Client: This site on the gammaproteobacterial ribonuclease P protein component mixes lysines and arginines with exposed nonpolar side chains. How should a minibinder balance charge against packing?

Target: MRNPKKKNPNLTKLFSCKSFRVLKKDNGDGFEVSISKKYFKLAVDRNKIKRRIKEIIRKNGYSDFLSNGFVFSVFRPFAELSYENANKEIQEAIEEIKKIS

Starting binder: NPLPPEFFVDVDEFLQLSVEEQKRKVEYYERLHKENAGKMSPEQKEAVANQIEQLDSLYELHLRNQ

Modelled complex:
């Protein structure tokens, strides 16, 4: 039995800003922080970003976003943010997403 | 946003493209960026680089989900 390639992705854009994008896998589970090795060469930096995003989500009571197929796609401007500004941007993103769902 | 019009991309449309079509678009915009670098302000160059990074990240995510 073969699995043919799918032409269209099962991803929905939920929020975009300069620093990151939030997407959801249709009928997906789990949680992912997507960080490009092309733009983030050091594993230590990628792991720090992943930990920061998960911590912010948990600390603000958004733990439901750590499952159900959510993907945080991270861009280089995110790395320039202080913890406080990253916290503010993620809170704004999640609150906007909650308004449409 | 100082993004030059020739670099405008509708993300919802981009998400509907195949992995191969997404790769070709990213490569096209990378070439166009290099070819037009002398014609752009520093602000325009940064906006284009950010757009390409954002598209390339969508392509990489799509590729991993194959």
């Amino acid at each position: 039995m073969r699995n043919p390639k799918k032409k269209n992705p099962n991803l929905t854009k939920l929020f975009s800003c300069k620093s990151f994008r939030v997407l959801k896998k249709d009928n997906g589970d789990g949680f992912e922080v997507s960080i490009s090795k092309k733009y983030f060469k050091l594993a230590v930096d990628r792991n720090k970003i992943k930990r920061r995003i998960k911590e912010i989500i948990r600390k603000n009571g958004y733990s439901d976003f750590l499952s159900n197929g959510f993907v945080f796609s991270v861009f280089r401007p995110f790395a320039e943010l202080s913890y406080e500004n990253a916290n503010k941007e993620i809170q704004e993103a999640i609150e906007e997403i909650k308004k449409i769902s | 946003n100082p993004l030059p019009p020739e670099f405008f991309v509708d993300v919802d449309e981009f998400l509907q493209l195949s992995v191969e079509e997404q790769k070709r678009k990213v490569e096209y915009y990378e070439r166009l960026h290099k070819e037009n670098a002398g014609k752009m302000s520093p602000e325009q160059k940064e906006a284009v680089a950010n757009q390409i990074e954002q598209l390339d990240s969508l392509y990489e995510l799509h590729l991993r989900n194959q």

Consultant: All structures and binding changes here are computed, not measured. Each mutant is built on and compared with the reference, the best binder so far.

Client: Binder L17 grazes target K7 and N8, I52 grazes target Y39, and L61 rests against target L11 and V71. Which direction does binding move with L17F, I52V and L61V?

Consultant: Downward, by prediction. V61 keeps those partners, V52 stays marginal and F17 has no stable contact. Binder D56 loses target Y39, but no single swap can be blamed.

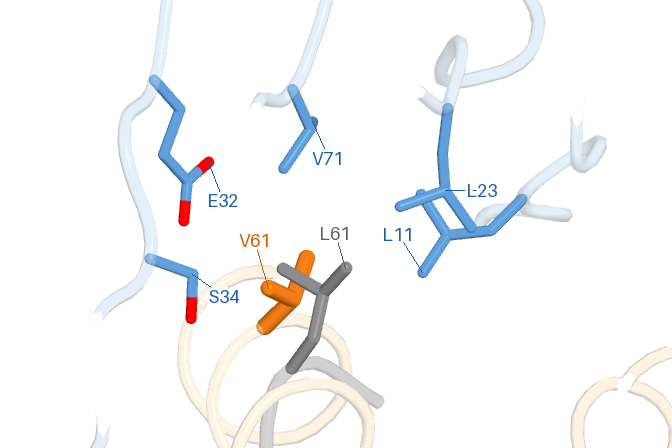
L61V near target L11 and V71, with the old side chain gray, the new orange and target residues blue. Throughout, dashed lines are the polar contacts of just the one model drawn; the text counts only contacts that most of the models share.

Client: Binder E53 lies against target Y39, F75 and R76, salt-bridging R76 and hydrogen-bonding its backbone. How does E53D alter the interaction?

Consultant: The predicted interaction is greatly diminished. D53 keeps only Y39, and binder D56 loses target K38 and Y39. Aspartate is probably too short to reach R76.

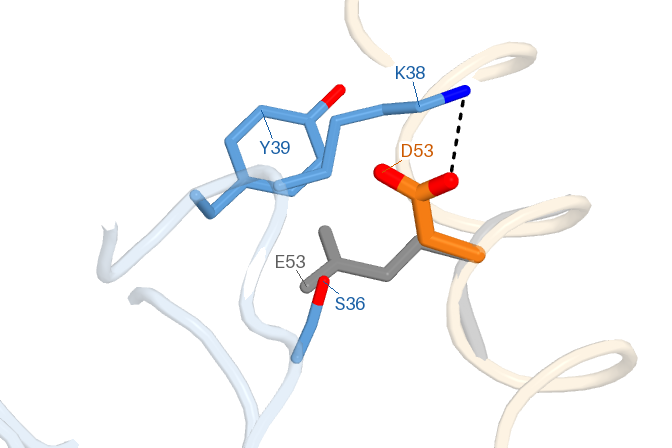
E53D near target S36, K38 and Y39, with the old binder overlaid on the new pose.

Client: Binder D12 salt-bridges target K13. Is binding lower or higher after D12Y, I52M and E53D together?

Consultant: Much lower in the prediction, with no reliable placement. E53D alone could account for that.

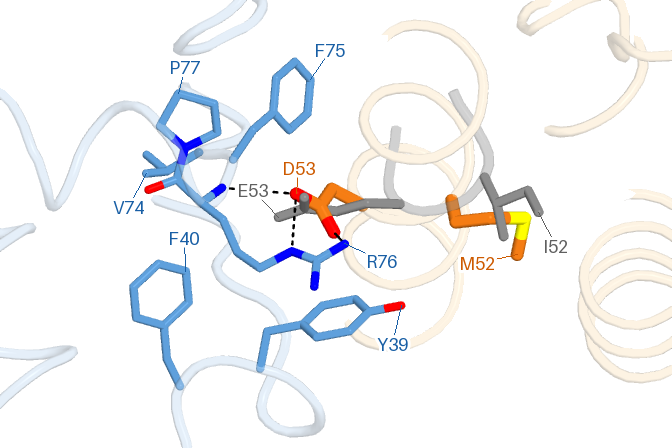
E53D and I52M near target Y39, F75 and R76.

Client: Binder E30 salt-bridges target K38. Would E30Y make the binder better?

Consultant: Probably not; predicted binding looks unchanged, so the reference stays. Y30 hydrogen-bonds to target K38 and Y39, perhaps offsetting the lost bridge.

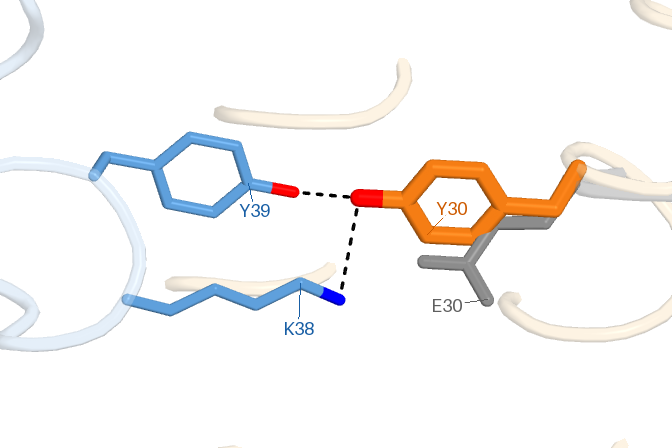
E30Y beside target K38 and Y39.

Client: Binder V11 nestles against target K13 and R21. With V11D, would binding get stronger?

Consultant: No, it is expected to weaken, although D11 salt-bridges both. The contacts don't explain this; stripping water from the carboxylate may cost more than the bridges repay.

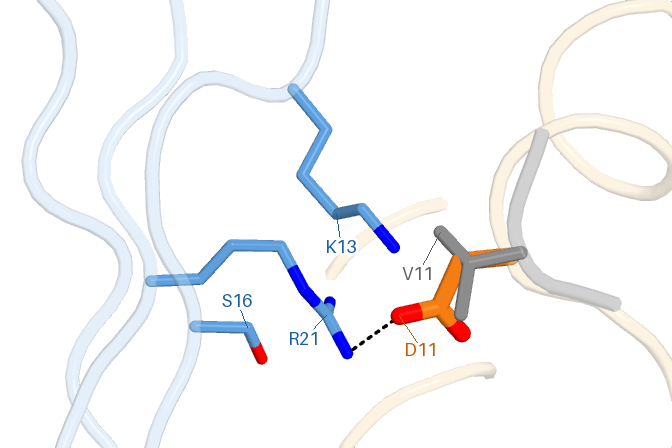
V11D beside target K13 and R21.

Client: Binder L15 contacts target L23. Is L15H expected to keep, gain or lose binding?

Consultant: It is expected to lose heavily, and its docking is uncertain. Polar histidine probably suits that leucine surface poorly.

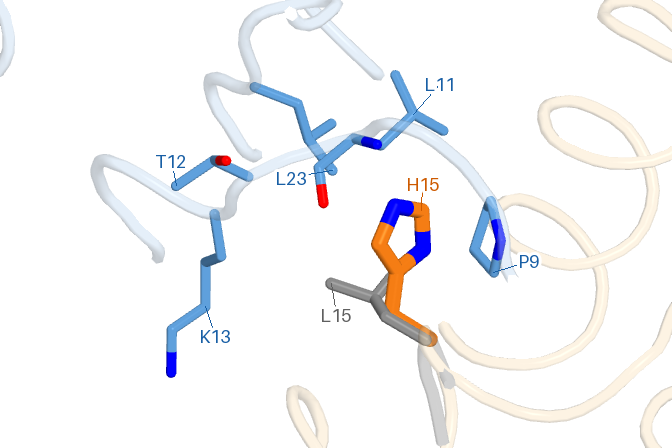
L15H overlaid on the earlier pose, near target L11 and L23.

Client: Binder R64 salt-bridges target E32 and hydrogen-bonds to S34. Which way does R64Y move binding?

Consultant: Nowhere; the prediction stays about flat, and R64 remains. Y64 finds no lasting partner, suggesting those polar links add little.

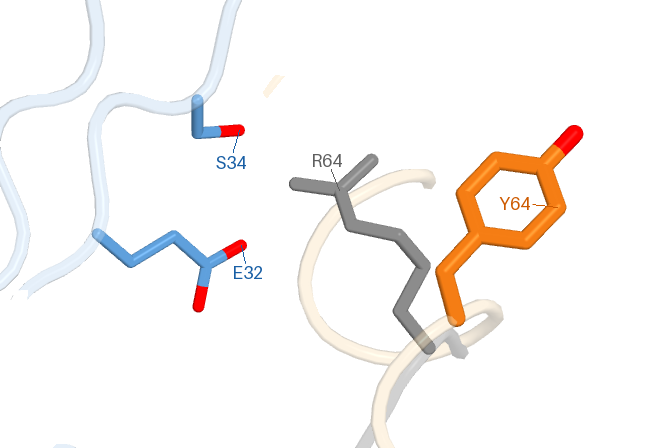
R64Y beside target E32 and S34.

Client: How does E53Y, replacing the partner of target R76, alter the interaction?

Consultant: It is sharply diminished in the model. Y53 hydrogen-bonds to the backbone of target S36 and V74, but the salt bridge disappears and the binder shifts. Bulk apparently cannot replace a well-placed charge.

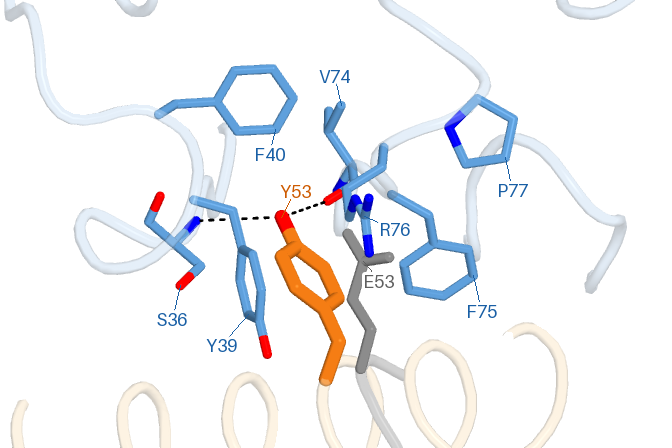
E53Y among target S36, Y39, V74 and R76.

Client: Binder Q44 has no stable partner. Q54 hydrogen-bonds to target R21 and touches F75, while binder D56 salt-bridges target K38 and both touches and hydrogen-bonds to Y39. Is binding lower or higher after Q44E, Q54E and D56V?

Consultant: Lower, as modelled. E44 stays free, E54 salt-bridges R21, V56 keeps only Y39, and binder L58 leaves target R21. Their effects can't be separated here.

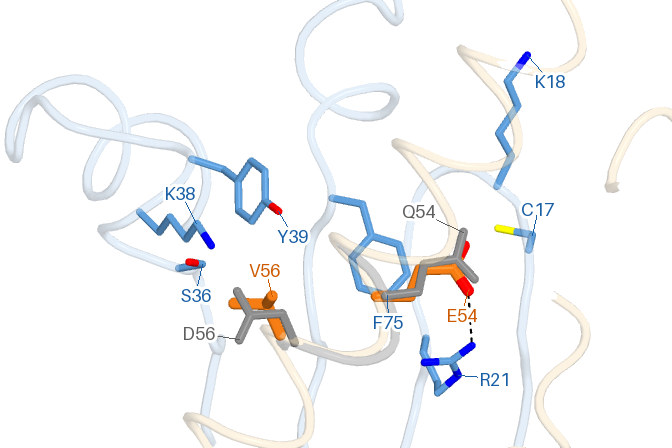
Q54E and D56V near target R21, K38, Y39 and F75.

Client: Would Q54E alone, beside target R21, improve the binder?

Consultant: Probably not; predicted binding looks far worse, with no dependable pose. The neutral amide seems preferred. Why the triple mutant suffers less is unclear.

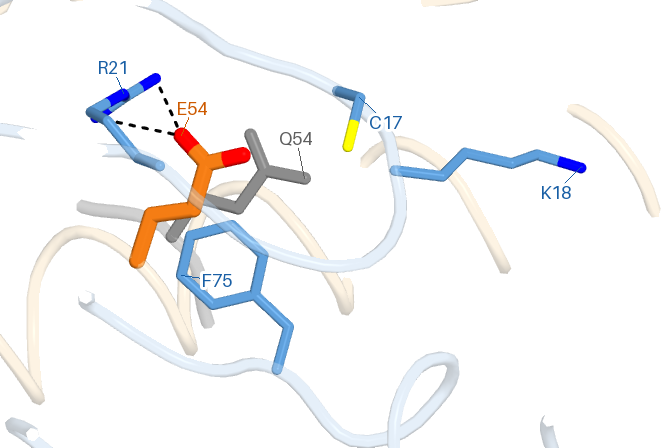
Q54E near target R21 and F75.

Client: If the binder carried D56M, giving up its polar bonds to target K38 and Y39, would binding strengthen?

Consultant: Yes, it is predicted to, and this mutant becomes the reference. M56 lies against both residues. Its long, flexible side chain plausibly suits lysine's hydrocarbon stem and tyrosine's ring.

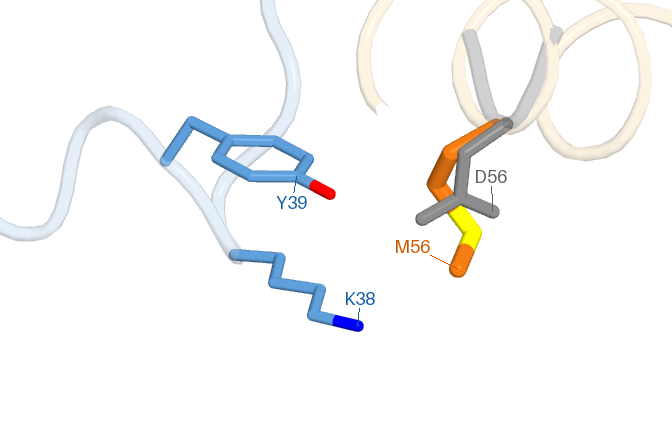
D56M beside target K38 and Y39.

Client: Binder I52 and E53 adjoin target Y39, and binder L61 meets target L11 and V71. Should I52V, E53F and L61F together keep, gain or lose binding?

Consultant: A large loss is predicted, without a trustworthy pose. Removing E53's charge is the likeliest cause, though it isn't isolated.

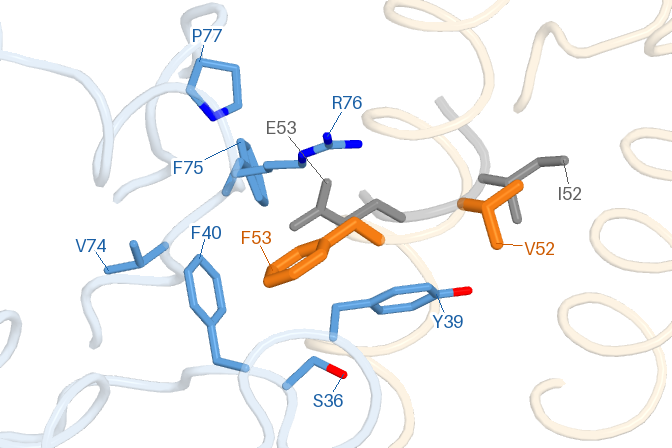
E53F and I52V near target Y39, F75 and R76.

Client: Binder L15 now touches target L11 and L23, while E53 and Q54 hold target R76 and R21 respectively. Where does binding move with L15Y, E53A and Q54L?

Consultant: Steeply downward, by prediction, and the placement is unresolved. All three positions look sensitive in single swaps, so any could contribute.

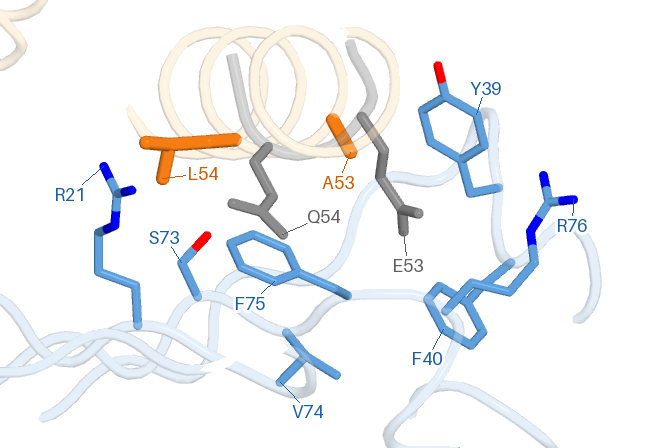
E53A and Q54L near target R21, F75 and R76.

Client: How does E53R, at the salt bridge to target R76, alter the interaction?

Consultant: The computed interaction is severely diminished, with no convincing arrangement. The two arginines would probably repel.

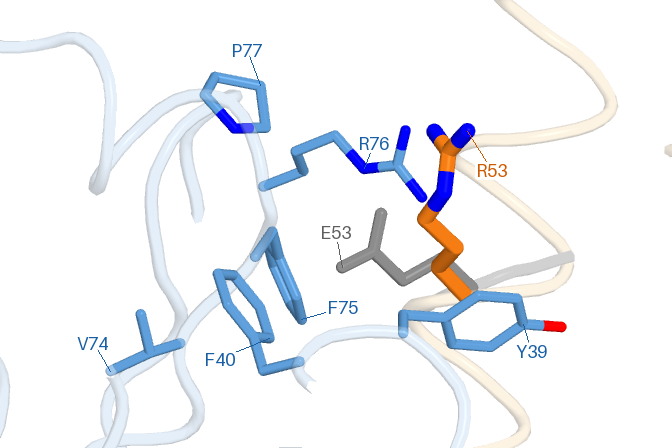
E53R near target Y39, F75 and R76.

Client: Is binding lower or higher after E53T at that same contact?

Consultant: Far lower, as predicted. T53 touches target Y39 and R76 but makes neither polar bond to R76. Threonine seems to lack both the reach and the charge.

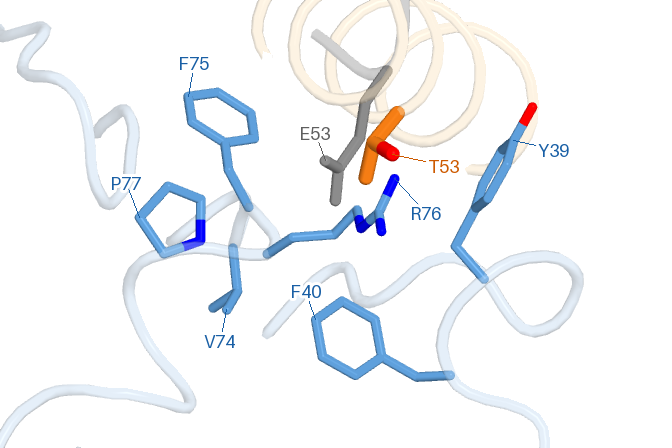
E53T beside target Y39 and R76.

Client: Binder A49 only brushes target R76. Would A49Y make the binder better?

Consultant: Probably not; modelled binding looks worse. Y49 leans on target Y39 and R76, and binder N50 gains a hydrogen bond to R76, so the contacts leave the decline unexplained.

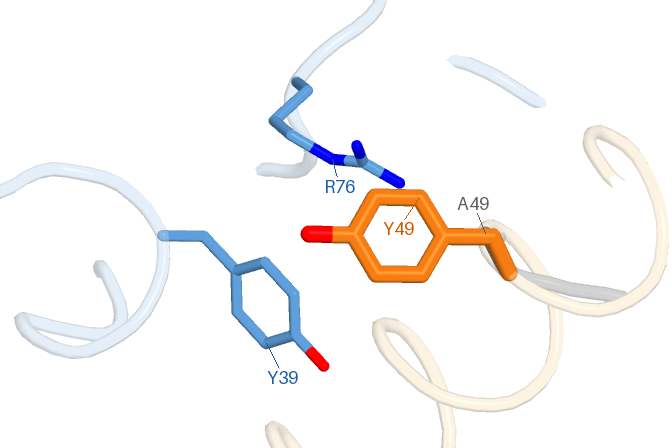
A49Y beside target Y39 and R76.

Client: In the reference, binder D12 just grazes target K13, L61 meets target L11 and V71, and H62 touches and hydrogen-bonds to target N8. With D12Q, L61I and H62T, would binding get stronger?

Consultant: Yes, it is predicted to strengthen, making this the reference. Q12 hydrogen-bonds to the backbone of target L11 and K13 and touches T12. I61 adds target L23 and S34, while T62 only skims target P9 and L11. Binder N65 also picks up target K25 and E32. An amide may suit the exposed strand backbone, and isoleucine the nonpolar patch, but the credit belongs to the group.

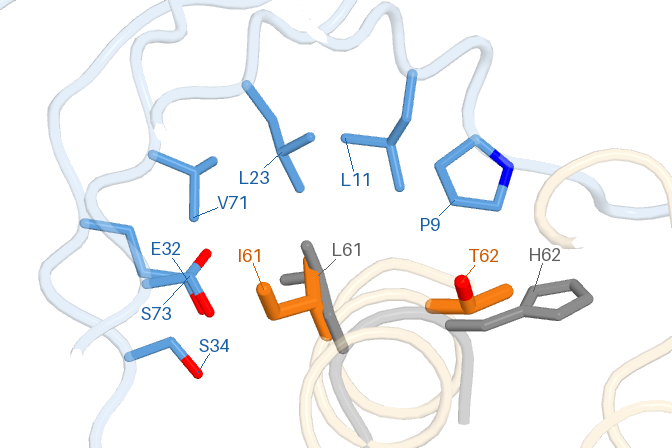
L61I and H62T near target P9, L11, L23 and V71.

Client: Binder Q12 now holds that backbone, with A49 near target R76 and E53 bridging it. Is a mutant with Q12D, A49E and E53D expected to keep, gain or lose binding?

Consultant: It is expected to lose a great deal. D12 drops the backbone bonds, E49 has no steady partner, and D53 salt-bridges target K38 instead of R76. Binder M56 also loses target Y39. As with E53D alone, short reach probably contributes.

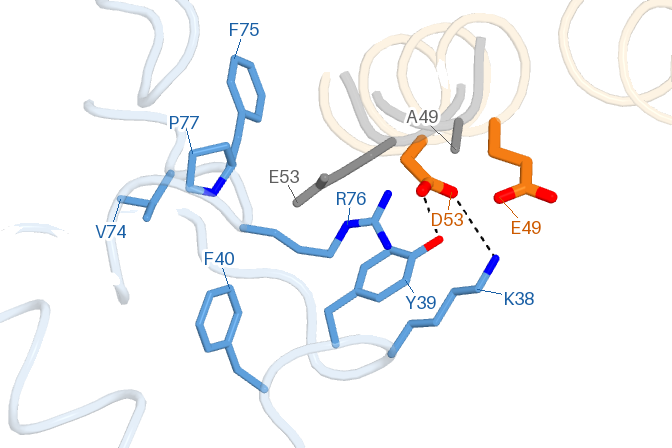
E53D and A49E near target K38, Y39 and R76.

Client: Which design comes out best overall?

Consultant: The one carrying D12Q, D56M, L61I and H62T, predicted to bind far better than the start, with a confidently modelled interface: NPLPPEFFVDVQEFLQLSVEEQKRKVEYYERLHKENAGKMSPEQKEAVANQIEQLMSLYEITLRNQ

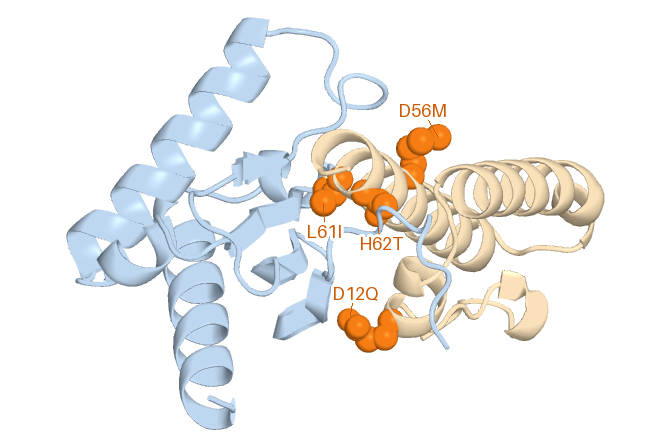
The final complex, with the target pale blue, the binder pale orange and the changed side chains as orange spheres.

Client: So what does this target want from a binder?

Consultant: Above all, the predictions favor glutamate at binder position 53, with the length and charge to hold target R76. They also favor neutral Q54 against target R21 and F75, nonpolar V11 and L15 on the target's strands, and methionine at 56 across target K38 and Y39. Binder Q12, I61 and T62 are favored as a set, bringing backbone hydrogen bonds and broader packing. Positions 30 and 64 tolerate tyrosine without benefit.

They argue against replacing binder E53, putting histidine at 15 or tyrosine at 49, and adding acids at 11 or 54. Even on this basic surface, an extra salt bridge need not improve predicted binding.